Q: The target is a RusA family crossover junction endodeoxyribonuclease from Atopobiaceae, or possibly one domain of it.

Target sequence: MSGRAVEAFLPMVPPRVTHNALEVHRVGGRATIGKSADLREAEAALGARVAKVAPDVPLSGPLRLQVRVCWPCGGRHGQGEPMCDKPDWDNFAKTFQDVLARCHVIRDDKDVVDARVAKAWADPAGIWFRVEEL

Starting minibinder: GLDKEILEFLKTPRMQRFFKIMNDFHRMEGLESNKPEVRKKMVEATKEFLKEIGLTVEDVEKNPQEFYDLLGDLYFVLRKAA

In silico complex, binder last:
Amino acid sequence: MSGRAVEAFLPMVPPRVTHNALEVHRVGGRATIGKSADLREAEAALGARVAKVAPDVPLSGPLRLQVRVCWPCGGRHGQGEPMCDKPDWDNFAKTFQDVLARCHVIRDDKDVVDARVAKAWADPAGIWFRVEEL
Amino acid sequence: GLDKEILEFLKTPRMQRFFKIMNDFHRMEGLESNKPEVRKKMVEATKEFLKEIGLTVEDVEKNPQEFYDLLGDLYFVLRKAA
């Protein structure tokens, strides 16, 4: 079945921290490996915005995902200039997909079978995305 | 309600033009947004937007989160109206 899509622009300063920011934690007296506080905060900021555009029923696969994430120009970069700083595009995409799944925009990130991700500088900054059932 | 008053402001020609320019810019594929004419259009539109809502670049620089929260609220109002 084809047809449903979710498309939105999310104005924000996007996070730079991604899932590669893991830390050792002590829980119940034992050491574990988990997300850093910074990553949890980044996911929360993304989730607050993504939740507002979630459909009643999550999109289910196969899915195409398009993402264009833009960071503030900061006096050193021009509008639309390609962003060649961290995070890597794939690390950001993984974090963003996890948030899409957690917020019930998509059923499961494994259902994304075709993806396009671009990084740029822009004022206003933010994340544009479109996810569609194929 | 408050959403109605905000929506009336957003329906003005200047606001409609701003949101179209911003949406087109952020939806562009590949490196199309890196073209000089596209970049200039976005810079000019953003300056006009700030004037229309009564903010300066300094206001945004002092508290970017308040600016992005405001802009996000405007997008949410537009989405609900669609």

A: All structures and outcomes here are computed predictions, untested by experiment.

Q: The binder's Met22 rests against the target's Phe9 and Pro124, and its Thr46 touches Pro124 and hydrogen-bonds to the target's Asp123 backbone. With Met22→Glu and Thr46→Ala, is binding predicted to drop?

A: Yes, sharply, and no reliable complex emerges. A charge against nonpolar rings and a missing hydroxyl could both hurt.

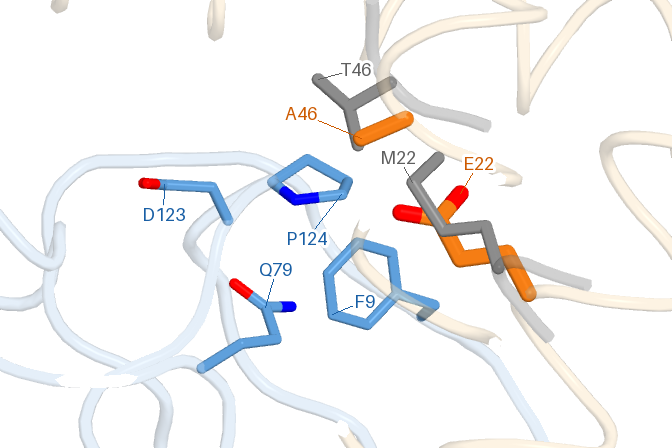
Met22→Glu and Thr46→Ala near target Phe9, Asp123 and Pro124, with old side chains gray, new ones orange and target residues blue. Here and below, any dashes link polar atoms that lie close in one sampled model; some don't hold up in repeat predictions, and the text doesn't count them.

Q: In the starting binder, Arg39 and Val43 touch target Gln79, and Tyr75 lies against target Phe9 and Pro11. Is binding impaired by Arg39→Phe, Val43→Ala and Tyr75→Trp?

A: Yes, severely, in the prediction. All keep their partners, but binder Phe25, Leu31 and Asn34 lose contacts around the target's Gln79–Pro82 loop, suggesting a poorer fit there.

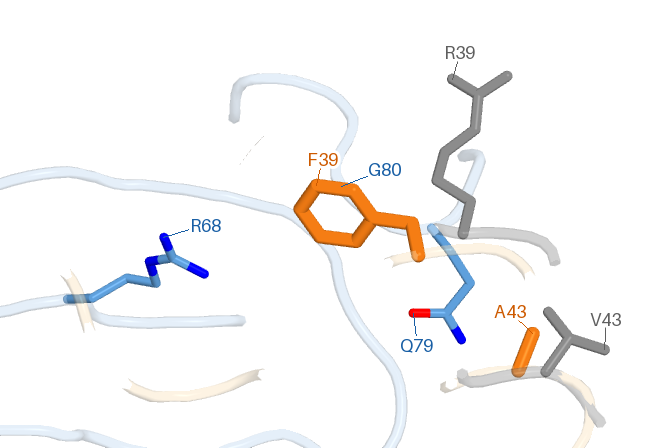
Arg39→Phe and Val43→Ala beside target Arg68, Gln79 and Gly80.

Q: Binder Ser33 hydrogen-bonds to target Arg68, and binder Leu71 meets target Pro11 and Pro124. What do Ser33→Leu and Leu71→Met do?

A: They greatly weaken predicted binding. Leucine touches Arg68 but cannot hydrogen-bond through its side chain, and methionine loses Pro124. Either loss may matter.

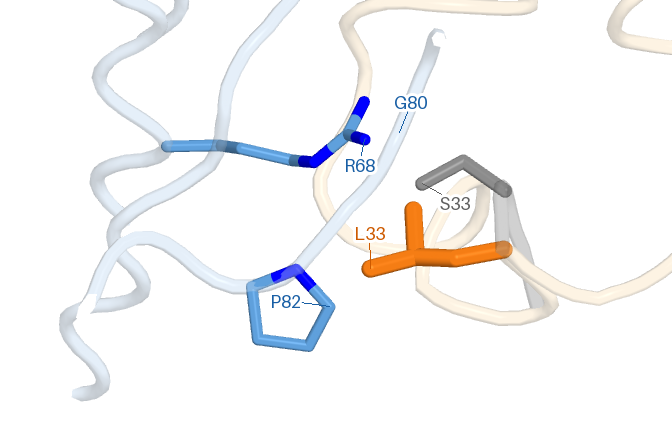
Ser33→Leu beside target Arg68, Gly80 and Pro82.

Q: Binder Val43 touches target Gln79. Binder Tyr68 nestles among target Pro11, Met12, Val13, Pro124 and Ala125, hydrogen-bonding to the Ala125 backbone. Any benefit from Val43→Leu and Tyr68→Arg?

A: None. They are a major predicted liability, leaving the binder's placement uncertain. Arginine probably suits that nonpolar patch poorly.

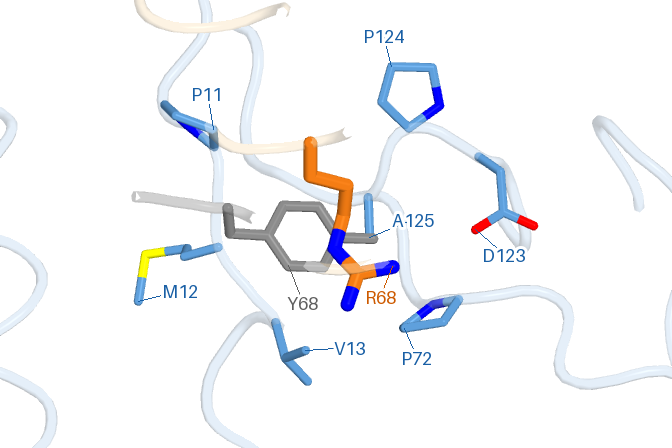
Tyr68→Arg among target Pro11, Met12, Val13, Pro124 and Ala125.

Q: Binder Asp69 forms a salt bridge with target Arg49, beside Tyr68 and Leu71, which cover the target's Pro11 and Pro124. Assume Tyr68→Ile, Asp69→Ile and Leu71→Val. Is binding predicted to drop?

A: Yes, steeply, with no dependable docking. The variant gives up a ring, a charge and some reach together, so the cause is unresolved.

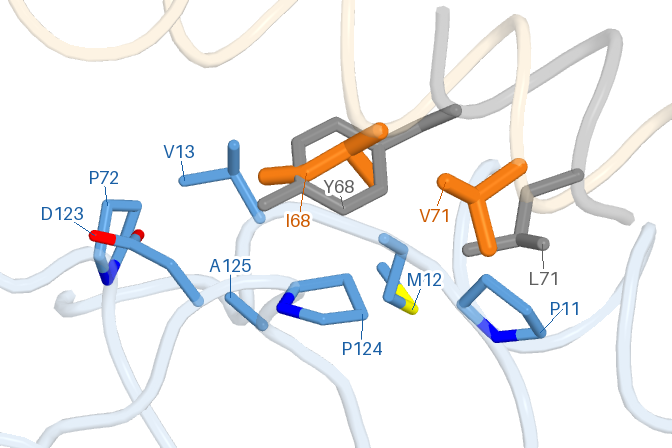
Tyr68→Ile and Leu71→Val near target Pro11, Val13 and Pro124.

Q: Binder Glu29, in a loop, grazes target Gln66 and Arg116, while binder Arg39 touches target Gln79. Is binding impaired by Glu29→Trp and Arg39→His?

A: Yes, heavily, as modelled. Tryptophan reaches target Arg68 and histidine keeps Gln79, but binder Leu31 and Asn34 lose target Pro82 and Gly80. The bulky ring may displace that stretch.

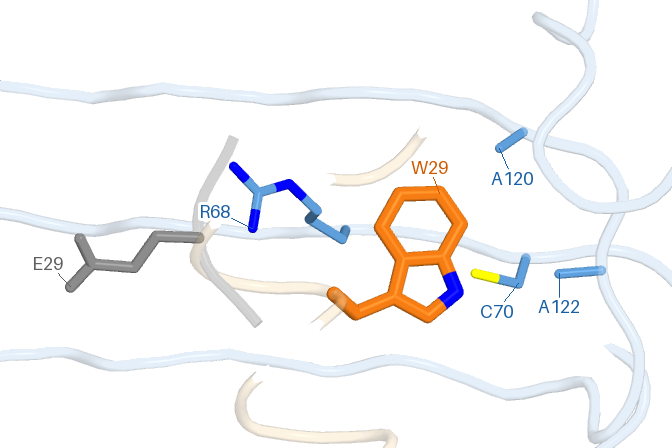
Glu29→Trp near target Arg68, Cys70 and Ala120, with the old binder overlaid on the new pose.

Q: Binder Phe25 touches target Gln79, Gly80 and Ala122, and its backbone bonds to target Arg68. Binder Arg39 meets Gln79, and Tyr68 bonds to target Ala125. What do Phe25→Tyr, Arg39→Gln and Tyr68→Phe do?

A: They weaken predicted binding, though less than the earlier variants. Tyr25 gains a hydrogen bond to Gln79, and Gln39 to the Gly80 backbone. Phe68 loses the Ala125 bond and target Pro11, but keeps most neighbours, which may limit the damage.

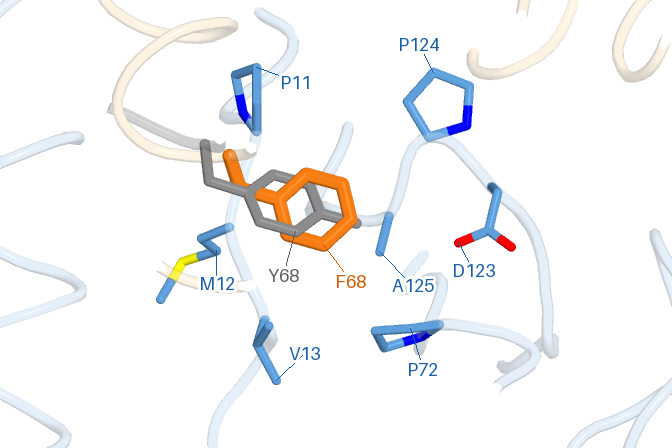
Tyr68→Phe among target Pro11, Met12, Val13, Pro124 and Ala125.

Q: Binder Phe25 lies against target Gln79, Gly80 and Ala122, binder Leu31 against target Pro82, and binder Phe76 against target Lys52. Any benefit from Phe25→Met, Leu31→Gln and Phe76→Leu?

A: None; the predicted cost is large. Gln31 hydrogen-bonds to target Arg68 and Leu76 keeps Lys52, but Met25 loses the ring's packing. Binder Thr46 and Phe67 also leave target Pro124, suggesting wider loosening.

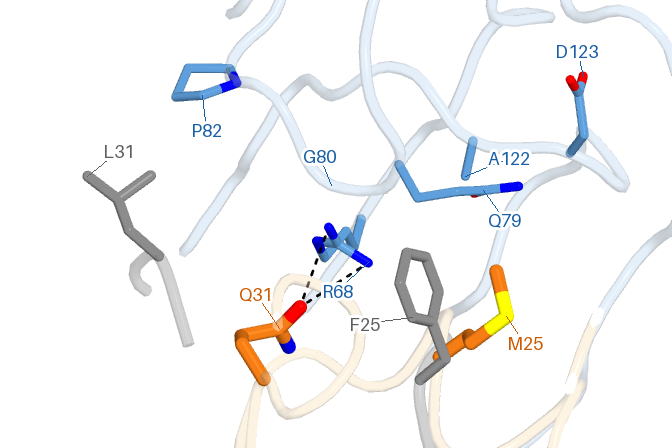
Phe25→Met and Leu31→Gln near target Arg68, Gln79, Pro82 and Ala122.

Q: Binder Glu29 only brushes target Gln66 and Arg116, Gly30 has no lasting partner, and Gly72 skims target Pro11. With Glu29→Thr, Gly30→His and Gly72→Ala, is binding predicted to drop?

A: No, it is predicted to rise, and this becomes the best design so far. Thr29's backbone bonds to target Arg68. His30 settles against target Pro82, Ala118 and Ala120 and hydrogen-bonds to the Lys119 backbone. Ala72 meets Pro11, and binder Phe76 gains target Arg49 and Val53. Replacing glycines probably fills gaps and steadies helices, though no change is isolated.

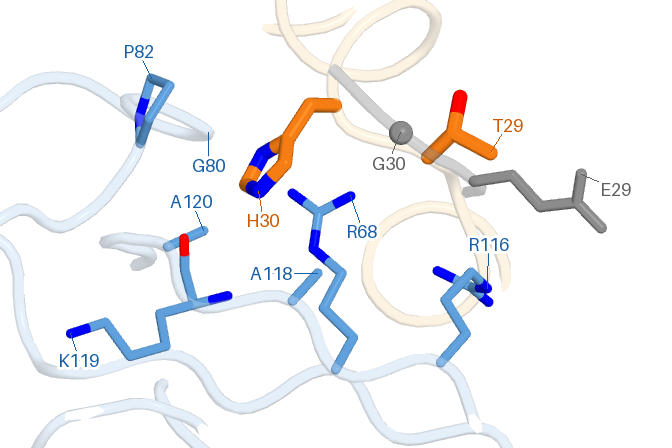
Gly30→His and Glu29→Thr near target Arg68, Pro82, Ala118, Lys119 and Ala120.

Q: In that design, Phe18 touches target Pro124, Arg27 pairs with target Glu7 and leans on Trp128, and Tyr75 covers target Phe9 and Pro11. Is binding impaired by Phe18→Ala, Arg27→His and Tyr75→Phe?

A: Yes, the predicted loss is large. Phe75 keeps its partners, but Ala18 no longer holds Pro124, and His27 lacks the salt bridge. Those losses are plausible causes.

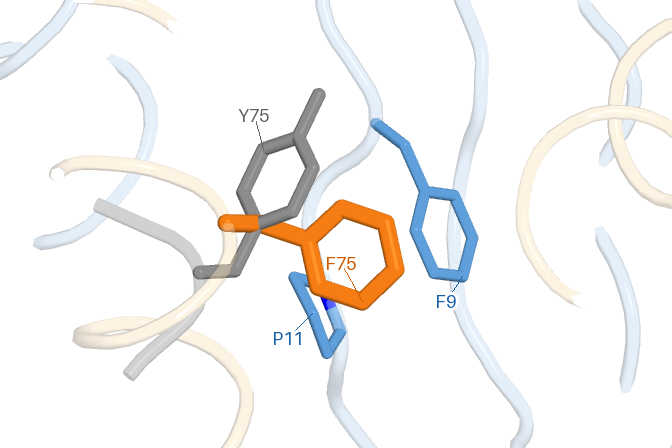
Tyr75→Phe beside target Phe9 and Pro11.

Q: Binder Phe18 and Leu71 both touch target Pro124, while Phe25 meets target Gln79, Gly80 and Ala122. What do Phe18→Asn, Phe25→Gln and Leu71→Phe do?

A: They weaken predicted binding drastically, leaving no trustworthy arrangement. Polar amides likely replace the rings poorly, and Phe71 may crowd its site.

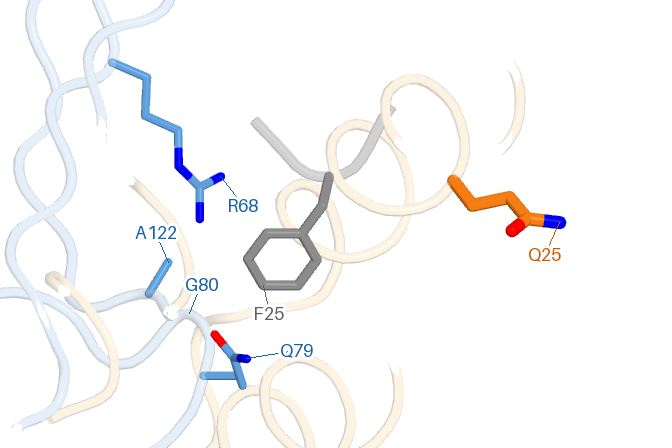
Phe25→Gln near target Gln79, Gly80 and Ala122, with the variant overlaid on the earlier pose.

Q: Binder Phe25 has those same partners, Thr29's backbone bonds to target Arg68, and Phe76 spans target Leu10, Arg49, Lys52 and Val53. Any benefit from Phe25→His, Thr29→Lys and Phe76→Ile?

A: None. Predicted binding falls far, and the pose is uncertain. Lysine near Arg68 may be repelled, and isoleucine may cover less than the ring.

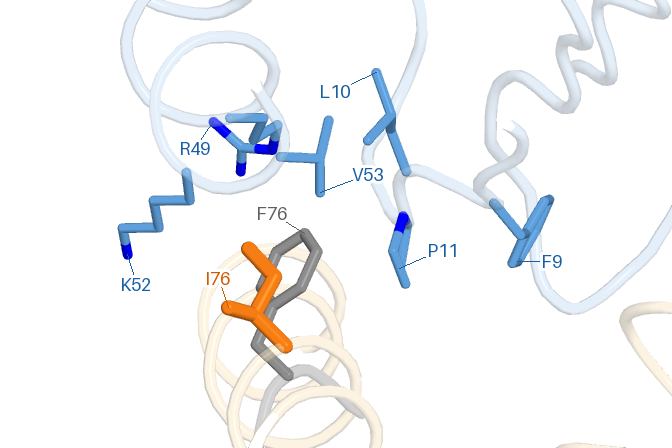
Phe76→Ile near target Leu10, Arg49, Lys52 and Val53.

Q: Binder Arg27 engages target Glu7 and Trp128, and His30 sits against target Pro82, Ala118, Lys119 and Ala120. Assume Arg27→Pro and His30→Gly. Is binding predicted to drop?

A: Yes, substantially. Proline keeps only Trp128, and glycine makes no stable contact. Proline may also distort the end of its helix.

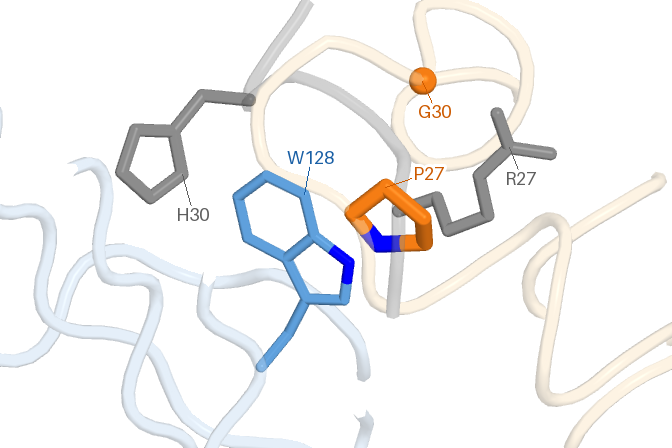
His30→Gly and Arg27→Pro with target Trp128, the old binder overlaid on the new pose.

Q: Binder Arg27 bridges to target Glu7, and Ala72 touches target Pro11. Is binding impaired by Arg27→Tyr and Ala72→Gly?

A: Yes, strongly, in the prediction, with no convincing complex. Tyrosine cannot supply the positive charge, and glycine lacks the methyl group that met Pro11.

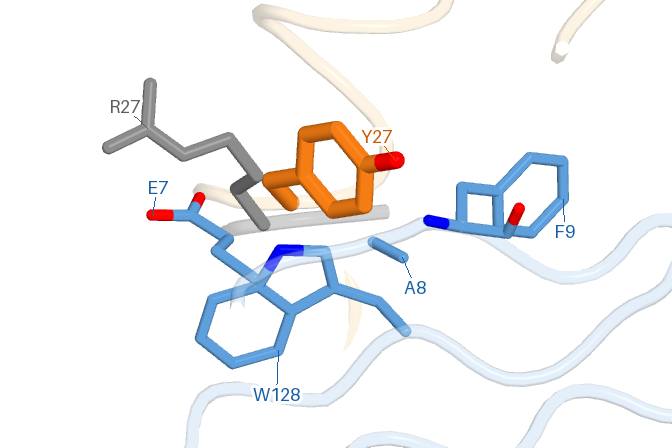
Arg27→Tyr near target Glu7, Phe9 and Trp128, with the variant overlaid on the earlier pose.

Q: Next to Arg27 and its bridge to target Glu7, the binder's Met28 backbone bonds to target Arg68. What do Arg27→Pro and Met28→Glu do?

A: They greatly weaken predicted binding, and the docking becomes unreliable. Removing a positive charge and adding a negative one near Glu7 may be unfavourable.

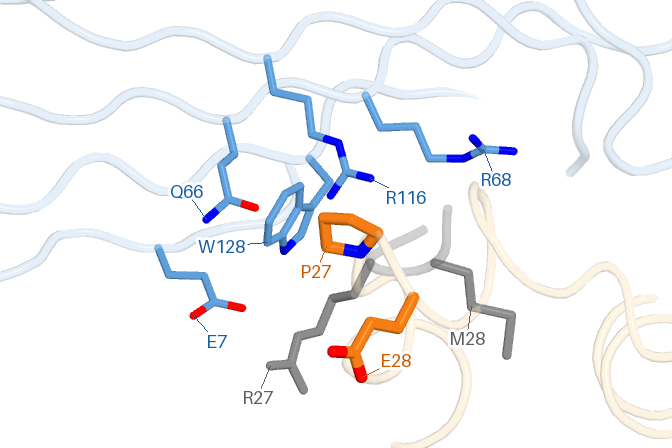
Arg27→Pro and Met28→Glu near target Glu7, Arg68 and Trp128.

Q: Binder Thr29 bonds to target Arg68, and Phe76 covers target Leu10, Arg49, Lys52 and Val53. Any benefit from Thr29→Lys and Phe76→His?

A: None; they are a serious predicted liability. Lys29 loses its hold, and His76 retains only Lys52. The smaller, more polar ring seems a poor cover for that patch.

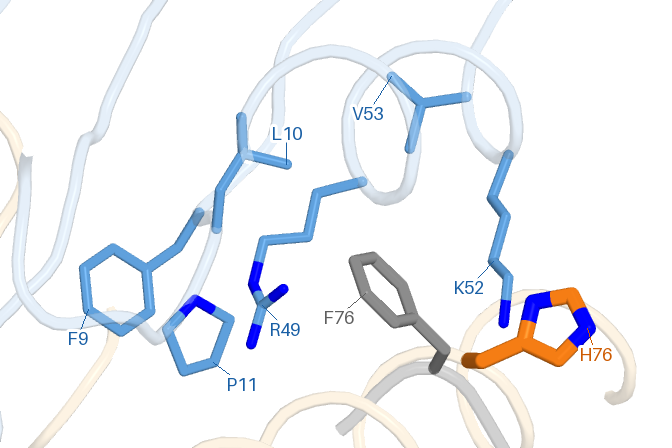
Phe76→His near target Leu10, Arg49, Lys52 and Val53.

Q: Binder Arg27 pairs with target Glu7, and Ser33 hydrogen-bonds to target Arg68. With Arg27→Ile and Ser33→Glu, is binding predicted to drop?

A: Yes, by a wide margin. Isoleucine keeps target Trp128 but loses Glu7. Glu33 finds no lasting partner despite its complementary charge, and binder Met28 and Thr29 release Arg68. These lost polar links may explain it.

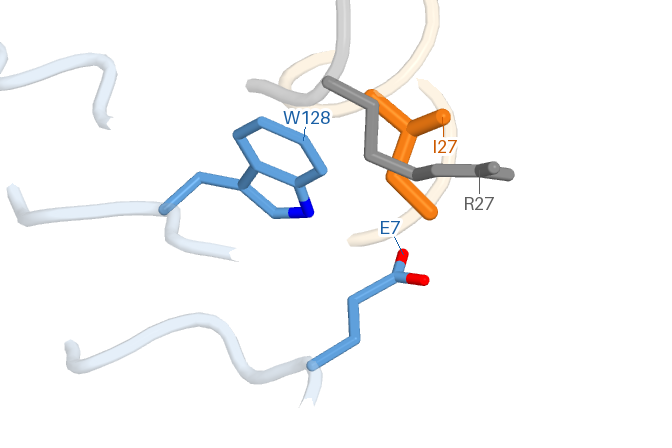
Arg27→Ile beside target Glu7 and Trp128.

Q: Binder Val43 now just grazes target Gln79, and Tyr75 lies against target Phe9 and Pro11. Is binding impaired by Val43→Ile and Tyr75→His?

A: Not at all; predicted binding is enhanced, making this the best design so far. Isoleucine reaches Gln79, and histidine keeps both partners while hydrogen-bonding to the Phe9 backbone. Binder Met42 also gains target Pro124. Either the added reach or the new bond could be responsible.

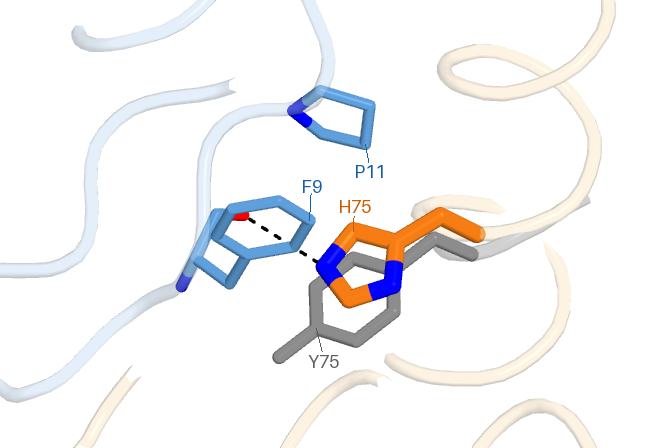
Tyr75→His beside target Phe9 and Pro11.

Q: In this design, Phe18 touches target Pro124, while Arg79 hydrogen-bonds to the target's Glu7 backbone and rests on its Val53. What do Phe18→Arg and Arg79→Ile do?

A: They severely weaken predicted binding, and no clear pose remains. Arginine probably suits Pro124 poorly, and isoleucine's side chain cannot donate a hydrogen bond.

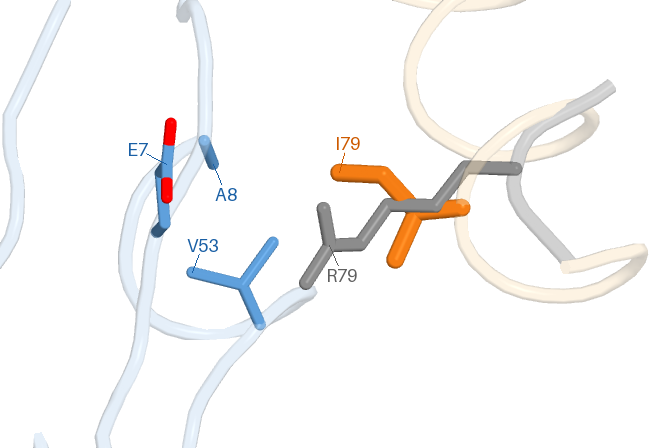
Arg79→Ile near target Glu7, Ala8 and Val53.

Q: Which design is best overall?

A: The one carrying Glu29→Thr, Gly30→His, Val43→Ile, Gly72→Ala and Tyr75→His. It is predicted to bind far better than the start, with a confidently modelled interface.

Final sequence: GLDKEILEFLKTPRMQRFFKIMNDFHRMTHLESNKPEVRKKMIEATKEFLKEIGLTVEDVEKNPQEFYDLLADLHFVLRKAA

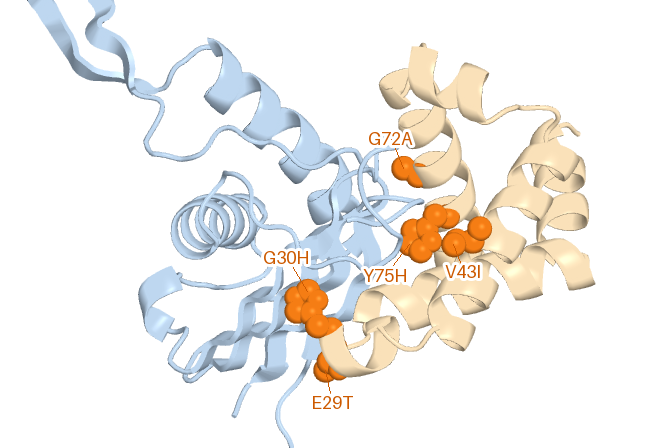
The final complex, with the target pale blue, the binder pale orange and changed side chains as orange spheres.

Q: What does this target want from a binder?

A: Every variant combines changes, so single positions remain inferences. The predictions favor nonpolar cover over the target's Phe9, Pro11 and Pro124, from binder Phe18, Met22, Tyr68, Leu71 and Ala72. They favor phenylalanine at binder positions 25 and 76, facing the target's Gln79 loop and Lys52 helix, with Ile43 also reaching Gln79.

Around that packing, they favor salt bridges from binder Arg27 to target Glu7 and binder Asp69 to target Arg49. Target Arg68 is met by binder Ser33 and the backbone of Met28 and Thr29. Binder His26, His30, Thr46, Tyr68, His75 and Arg79 supply hydrogen bonds to the target's backbone.

The predictions argue against putting charges on the nonpolar patches, replacing Arg27, placing lysine or tryptophan at binder position 29, and returning positions 30 and 72 to glycine.